Client: The target is a MoaD/ThiS family protein from a Candidatus Bathyarchaeota archaeon, with this sequence: MKVTVELLGFLADLAKGKSRFKMEIEAERPTVLTAVKVLGERFGLELERNLVENLYGEVRKAVLILLNGVEVSVLSGLETPIGEGDKITFIPISSGG

The starting minibinder is: DDELVRKIYRAFKKLEIYIESQGGYLSETIVDVLKAFRALARKFDPENPLVKEMLRKIDEYLS

Folding the sequences together gives this model.
């Protein structure tokens, strides 16, 4: 199935300059975390780690994750199901606020 | 539902931080995100002060 990914700010640099693109996901029950893993496979672990700061012991929230404009903590977090034609937006946030 | 509104409000404040970091520029992506926040906020009690503030600010951004 295909989703649209939007990477804002420095996140696009970690994805070889790609800020908006479609991405094929072949998984039985894909979630937001599934999409993060596919991005890591495609562009490298540096991107993946920046998308989910707490996965590797980081304690600060660095990225706002939106599924069709709705922030995922309002849904089921990284376990939120995704489907055909969904749009996933990653927005980098400074710790200052 | 008050807890859910607080989560949405915290996410909205983070979005504002990003917008400010871009000098106030609203890309097509950010406009769509603001519209989604507005649609979601409209589902809650209009007397909730966080809901009121979000809707007021979003309307200012999109005006």
């Amino acid at each position: 199935m295909k989703v649209t990914v939007e990477l804002l700010g420095f996140l696009a640099d970690l994805a070889k300059g790609k800020s908006r693109f479609k991405m094929e996901i072949e998984a039985e029950r894909p979630t937001v975390l599934t999409a993060v893993k596919v991005l890591g496979e495609r562009f490298g672990l540096e991107l993946e780690r920046n998308l989910v700061e707490n996965l590797y012991g980081e304690v600060r929230k660095a990225v706002l994750i939106l599924l069709n404009g709705v922030e995922v903590s309002v849904l089921s977090g990284l376990e939120t199901p995704i489907g055909e034609g969904d749009k996933i937006t990653f927005i980098p946030i400074s710790s200052g606020g | 539902d008050d807890e859910l509104v607080r989560k949405i409000y915290r996410a909205f404040k983070k979005l504002e931080i990003y917008i400010e970091s871009q000098g106030g520029y609203l890309s097509e992506t950010i406009v769509d995100v603001l519209k989604a926040f507005r649609a979601l906020a409209r589902k809650f009690d209009p007397e909730n002060p966080l809901v009121k503030e979000m809707l007021r600010k979003i309307d200012e951004y999109l005006s």

Consultant: Every structure and every effect on binding here is a computational prediction, and none is a measurement.

Client: What does I17V do in the first step?

Consultant: Predicted affinity is essentially unchanged, so the starting design remains the template, the best design so far. In the binder's first helix, Ile17 only grazes the target's Ser94 and Gly97, whereas the shorter Val17 rests against target Ile93. That hydrophobic pairing brings no evident advantage.

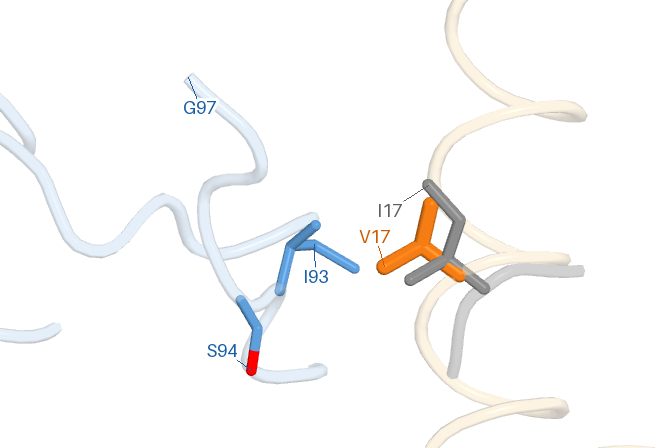
I17V near target Ile93, Ser94 and Gly97, with the old side chain gray, the new one orange and target residues blue. Throughout, dashed lines are the polar contacts of just the one model drawn; the text follows the consensus of the predictions, so the two can differ.

Client: And K7M+Y18M?

Consultant: This is expected to be a much weaker binder. In the template, Lys7 brushes the target's Ser73 and Val74, and Tyr18 lies against its Leu8, Ile91 and Pro92. The variant has no reliable placement on the target. Losing a broad ring from that hydrophobic patch is a plausible cause, though the two mutations cannot be separated.

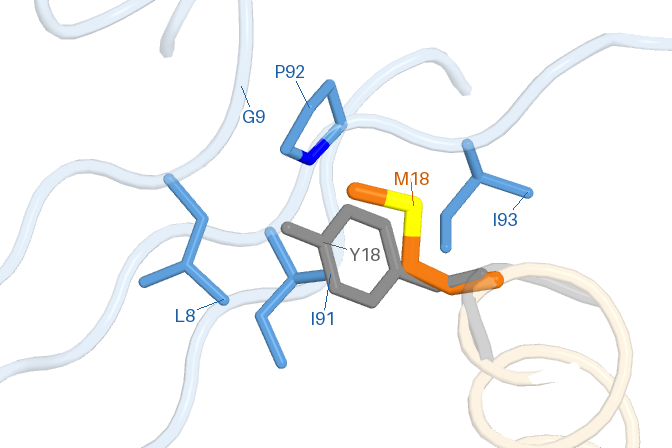
Y18M, with the variant overlaid on the earlier pose, near target Leu8, Ile91 and Pro92.

Client: What about L15F+Y18F?

Consultant: The pair ranks far worse, with no dependable model of the complex. Binder Leu15 makes only glancing contact with target Leu64 and Ile91, and phenylalanine there may crowd the helix. Phe18 keeps the ring but lacks tyrosine's hydroxyl, and either change could be responsible.

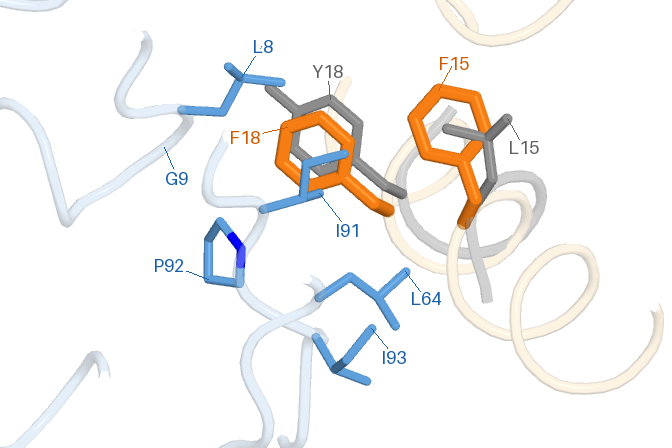
L15F and Y18F near target Leu8, Leu64, Ile91 and Pro92.

Client: How does I8V fare?

Consultant: It ranks about level with the template, which stays. Both Ile8 and Val8 sit against Val74, in a helix of the target, so the extra carbon of isoleucine seems dispensable.

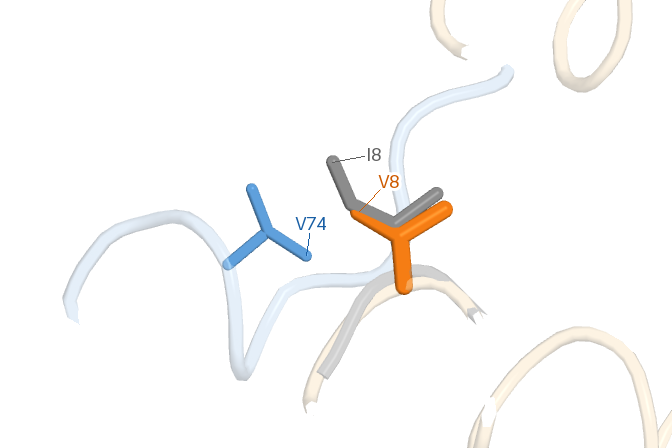
I8V beside target Val74.

Client: And L4V, one turn earlier?

Consultant: Predicted affinity increases, and this becomes the template. Leu4 leans on target Val74, while Val4 scarcely reaches it. Farther along the helix, binder Ile17 now meets target Ile93. The helix may settle a little differently, but the looser local contact does not itself explain the gain.

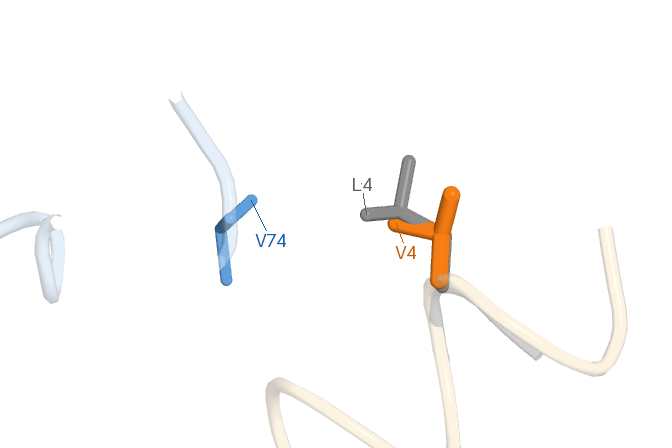
L4V beside target Val74.

Client: What comes of A36S+K57I?

Consultant: The ranking hardly moves, and neither mutation is kept. In the binder's second helix, Ser36 lies against target Gly69 just as Ala36 does. Position 57, in the third helix, has no lasting contact with the target either way. Binder Phe37 picks up target Leu66 while Ile17 lets go of target Ile93, changes that may offset each other.

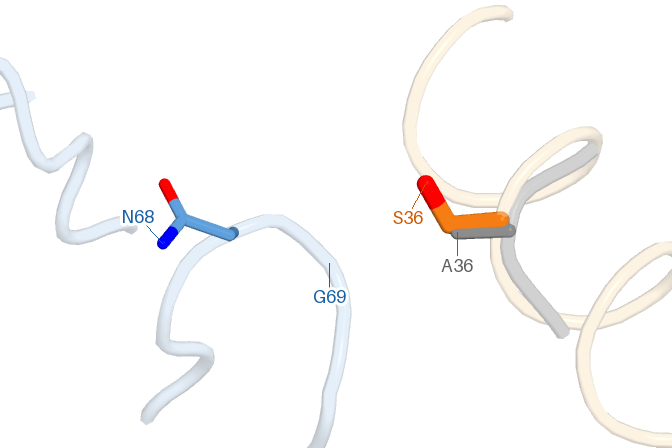
A36S near target Asn68 and Gly69.

Client: Next is I8F+T29A.

Consultant: That is predicted to destabilize the complex severely. Binder Thr29 hydrogen-bonds to Glu6, on a target strand, and nestles against both that residue and target Leu8. Ala29 has no hydroxyl and retains only the Leu8 contact. Phe8, despite its size, touches target Val74 less than Ile8 does. Phe37 gains target Leu66 here too, but the losses appear to outweigh it.

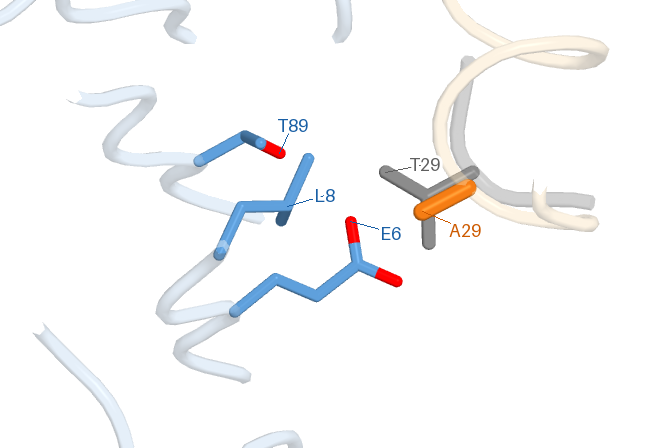
T29A near target Glu6, Leu8 and Thr89.

Client: What does T29L do by itself?

Consultant: Predicted affinity falls sharply, and the binder has no credible pose. This time the effect belongs to position 29 alone. Leucine is bulkier than threonine and cannot hydrogen-bond to target Glu6, which suggests the site favors a small side chain with a hydroxyl.

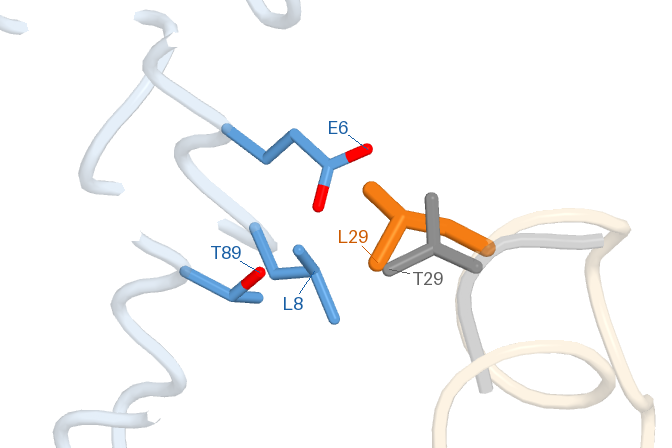
T29L near target Glu6, Leu8 and Thr89.

Client: How about K7R+L15P?

Consultant: It is expected to hurt badly, and no trustworthy complex emerges. Arginine preserves the charge of Lys7, at the fringe of target Ser73 and Val74. Proline is the likelier culprit: replacing Leu15, near target Leu64 and Ile91, it removes a backbone hydrogen bond in the middle of the first helix and may kink it.

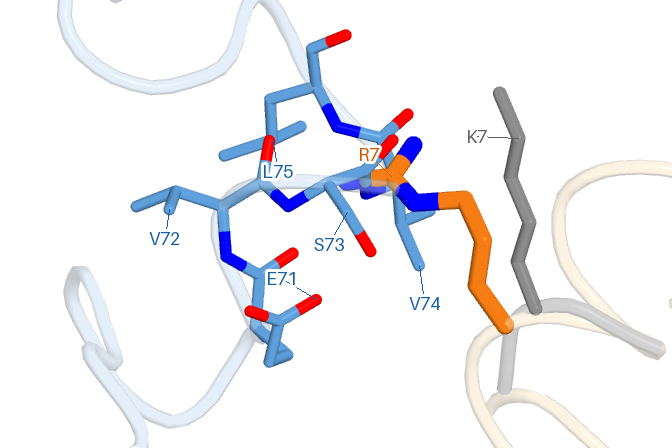
K7R, with the variant overlaid on the earlier pose, near target Glu71, Ser73 and Val74.

Client: And I8Q+A36S?

Consultant: Together they are expected to help, and both enter the template. Polar Gln8 only skims target Val74, where Ile8 rests against it. Ser36 stays on target Gly69, and binder Phe37 engages target Leu66. The Phe37 contact also appears with A36S+K57I, which ranks no better, so it is not a sufficient explanation. Gln8 may contribute, but it is never tested alone.

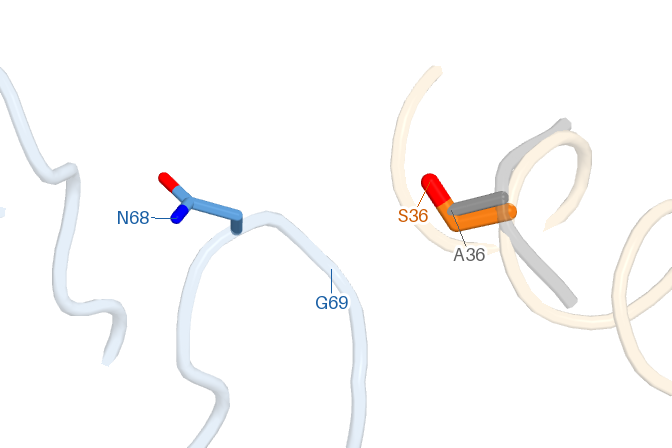
A36S beside the target loop residues Asn68 and Gly69.

Client: What happens with V33M+F37L?

Consultant: The design ranks much worse and cannot be placed with confidence. Val33 and Phe37, a turn apart on the second helix, both press on Leu66 in a target strand. The replacements are hydrophobic too, so shape probably matters: methionine is longer and more flexible than valine, and leucine lacks the flat ring.

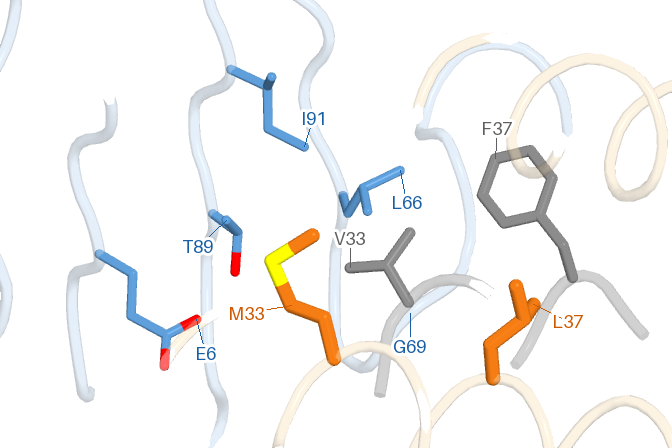
V33M and F37L around target Leu66, with Gly69 and Ile91 also drawn.

Client: What is the call on V4Y+I17N?

Consultant: A far weaker binder is expected. Tyr4 reaches target Val74 no better than Val4, so its bulk adds no packing. Ile17 lies on target Ile93, but Asn17 finds no steady partner. A small polar amide is a poor match for that hydrophobic side chain, which may account for part of the drop.

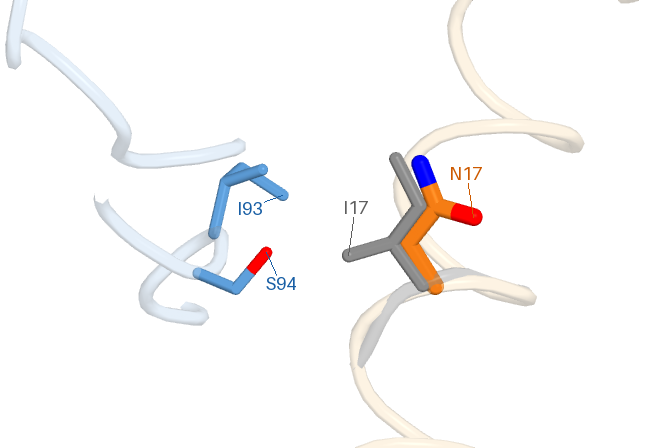
I17N near target Ile93 and Ser94.

Client: And V4L+A11I?

Consultant: This is predicted to stabilize the complex and becomes the template. Leu4 restores the close contact with target Val74. Ile11 sits against target Glu71 as Ala11 does, presumably covering more of the glutamate's nonpolar stem, and binder Thr29 gains packing against target Glu6. Since valine outranks leucine at position 4 in the earlier step, Ile11 is the more likely source of the gain, though the background has changed.

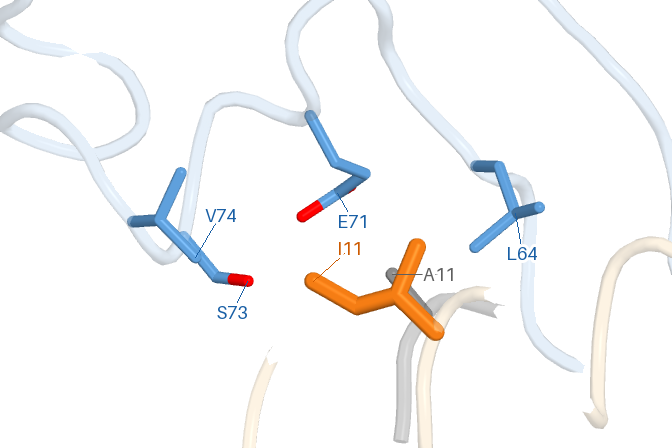
A11I near target Leu64, Glu71, Ser73 and Val74.

Client: How does L15P+I30M turn out?

Consultant: Predicted affinity drops steeply, with no convincing bound arrangement. Pro15 again threatens the first helix where Leu15 skirts target Leu64 and Ile91. Met30 replaces an isoleucine that rests on target Leu8, but with the proline present, little can be learned about methionine.

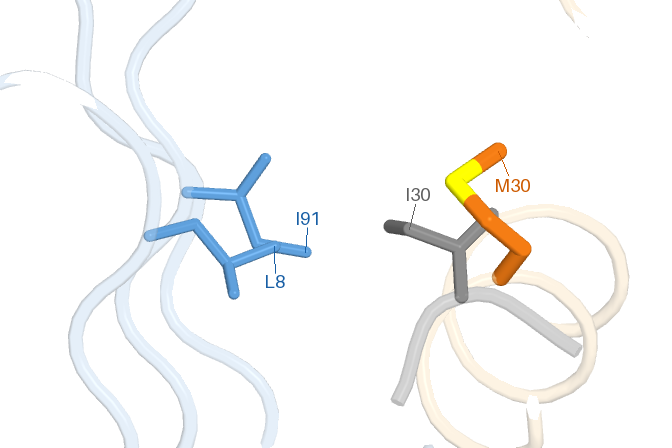
I30M near target Leu8 and Ile91.

Client: What about I17V+I30A?

Consultant: It ranks far below the template, and its pose is unreliable. Ile17 contacts target Ile93, and Ile30 contacts target Leu8. I17V alone is neutral in the starting design, so suspicion falls on Ala30, whose methyl group is probably too short to cover Leu8.

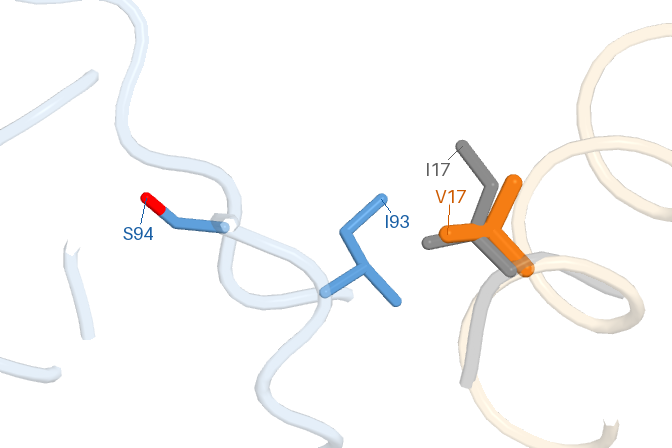
I17V beside target Ile93 and Ser94.

Client: And I11V on its own?

Consultant: That is expected to hurt a great deal. Val11 still lies against target Glu71, like Ile11, so the contacts do not explain the drop. Nor is it simply a matter of size, since earlier templates manage with alanine. In this template, the position appears sensitive to exact shape.

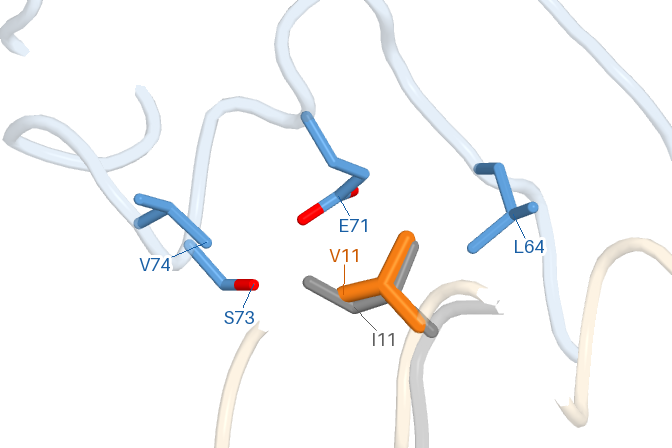
I11V near target Leu64, Glu71, Ser73 and Val74.

Client: What does Y18V+T29K do?

Consultant: The complex is predicted to be greatly destabilized, and no pose holds up. Valine gives up the ring that spans target Leu8, Ile91 and Pro92. Lysine could in principle pair with target Glu6, but it is much longer than Thr29 and may not fit where the threonine makes its hydrogen bond.

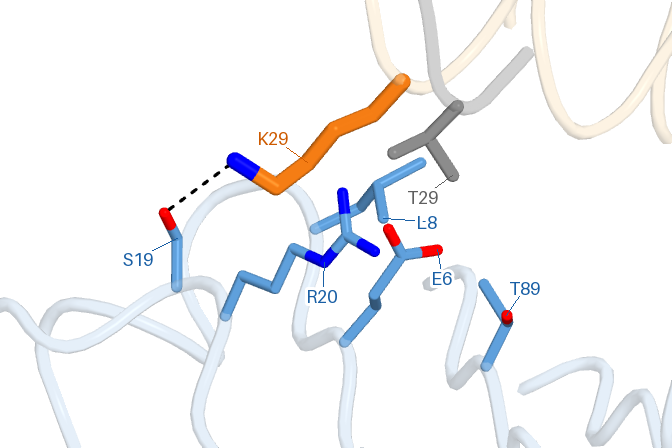
T29K near target Glu6, Leu8 and Arg20.

Client: And I17E+S36Q?

Consultant: This ranks much worse. Gln36 keeps serine's contact with target Gly69 and adds a hydrogen bond to the backbone of target Asn68, while binder Lys7 settles against target Ser73. Glu17, however, leaves target Ile93 and only brushes Ser94. As with Asn17, losing the hydrophobic partner for Ile93 may be the cost, and the new hydrogen bond does not rescue the design.

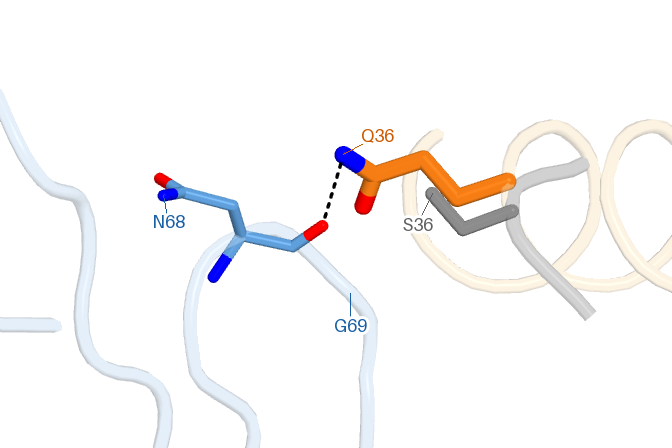
S36Q near target Asn68 and Gly69.

Client: What about I11L+Y18A?

Consultant: It is expected to be a weaker binder, so the template stays. Leu11 keeps the contact with target Glu71. Ala18 touches target Ile93 instead of Leu8, Ile91 and Pro92. Elsewhere, binder Leu15 meets target Leu64, Ile30 meets target Ile91, and Thr29 hydrogen-bonds to target Arg20. The binder seems to shift into the space the ring leaves, which might explain why the loss is milder than in other variants that replace Tyr18.

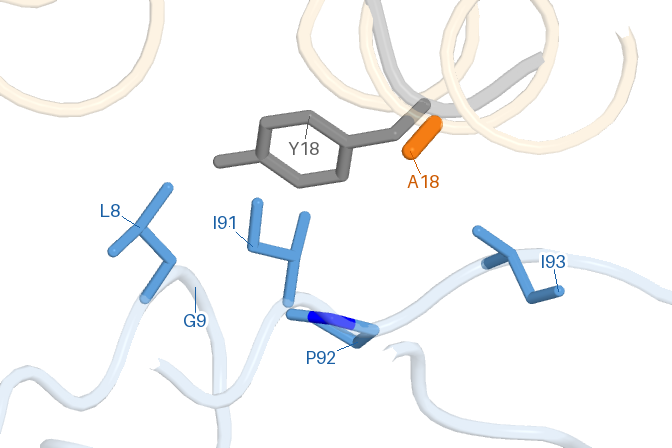
Y18A near target Leu8, Ile91, Pro92 and Ile93.

Client: Which design is best overall?

Consultant: The template from the V4L+A11I step. It ranks far better than the start, and its predicted interface is confident. With position 4 back to leucine, its net mutations are I8Q+A11I+A36S.

Its sequence is: DDELVRKQYRIFKKLEIYIESQGGYLSETIVDVLKSFRALARKFDPENPLVKEMLRKIDEYLS

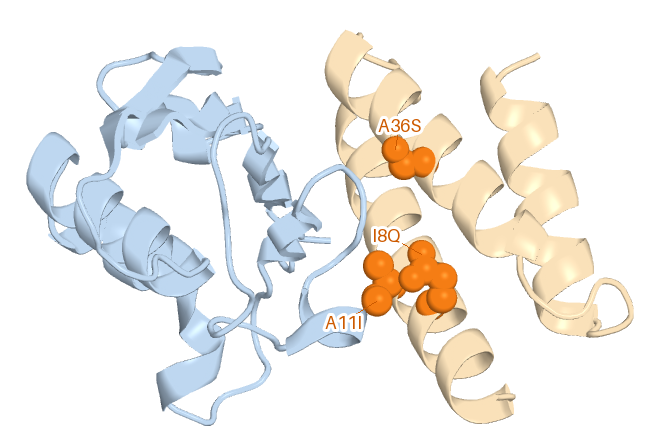
The whole final complex, with the target pale blue, the binder pale orange and side chains that differ from the start as orange spheres.

Client: So what does this target want from a binder?

Consultant: The predictions favor two helices covering a largely hydrophobic surface. On the first, they favor isoleucine at 11 against target Glu71, a hydrophobic residue at 17 against Ile93, and tyrosine at 18 across Leu8, Ile91 and Pro92, although Tyr18 is never changed alone. Binder Lys14 lies along target Leu64 and Ile93, and Lys7 hydrogen-bonds to the backbone of target Ser73. Around target Val74 there is more latitude: the binder can have leucine or valine at 4, and isoleucine, valine or glutamine at 8.

On the second helix, the predictions favor threonine at 29 for its hydrogen bond to target Glu6, isoleucine at 30 on target Leu8, Val33 and Phe37 on target Leu66, and a small residue at 36 facing target Gly69.

They argue against replacing Thr29 or shortening Ile11 to valine, each seen in a single mutation. On the less direct evidence of paired mutations, they also disfavor proline at 15, polar residues at 17, alanine at 30, aromatic rings at 4 or 8, and reshaping the pair at 33 and 37.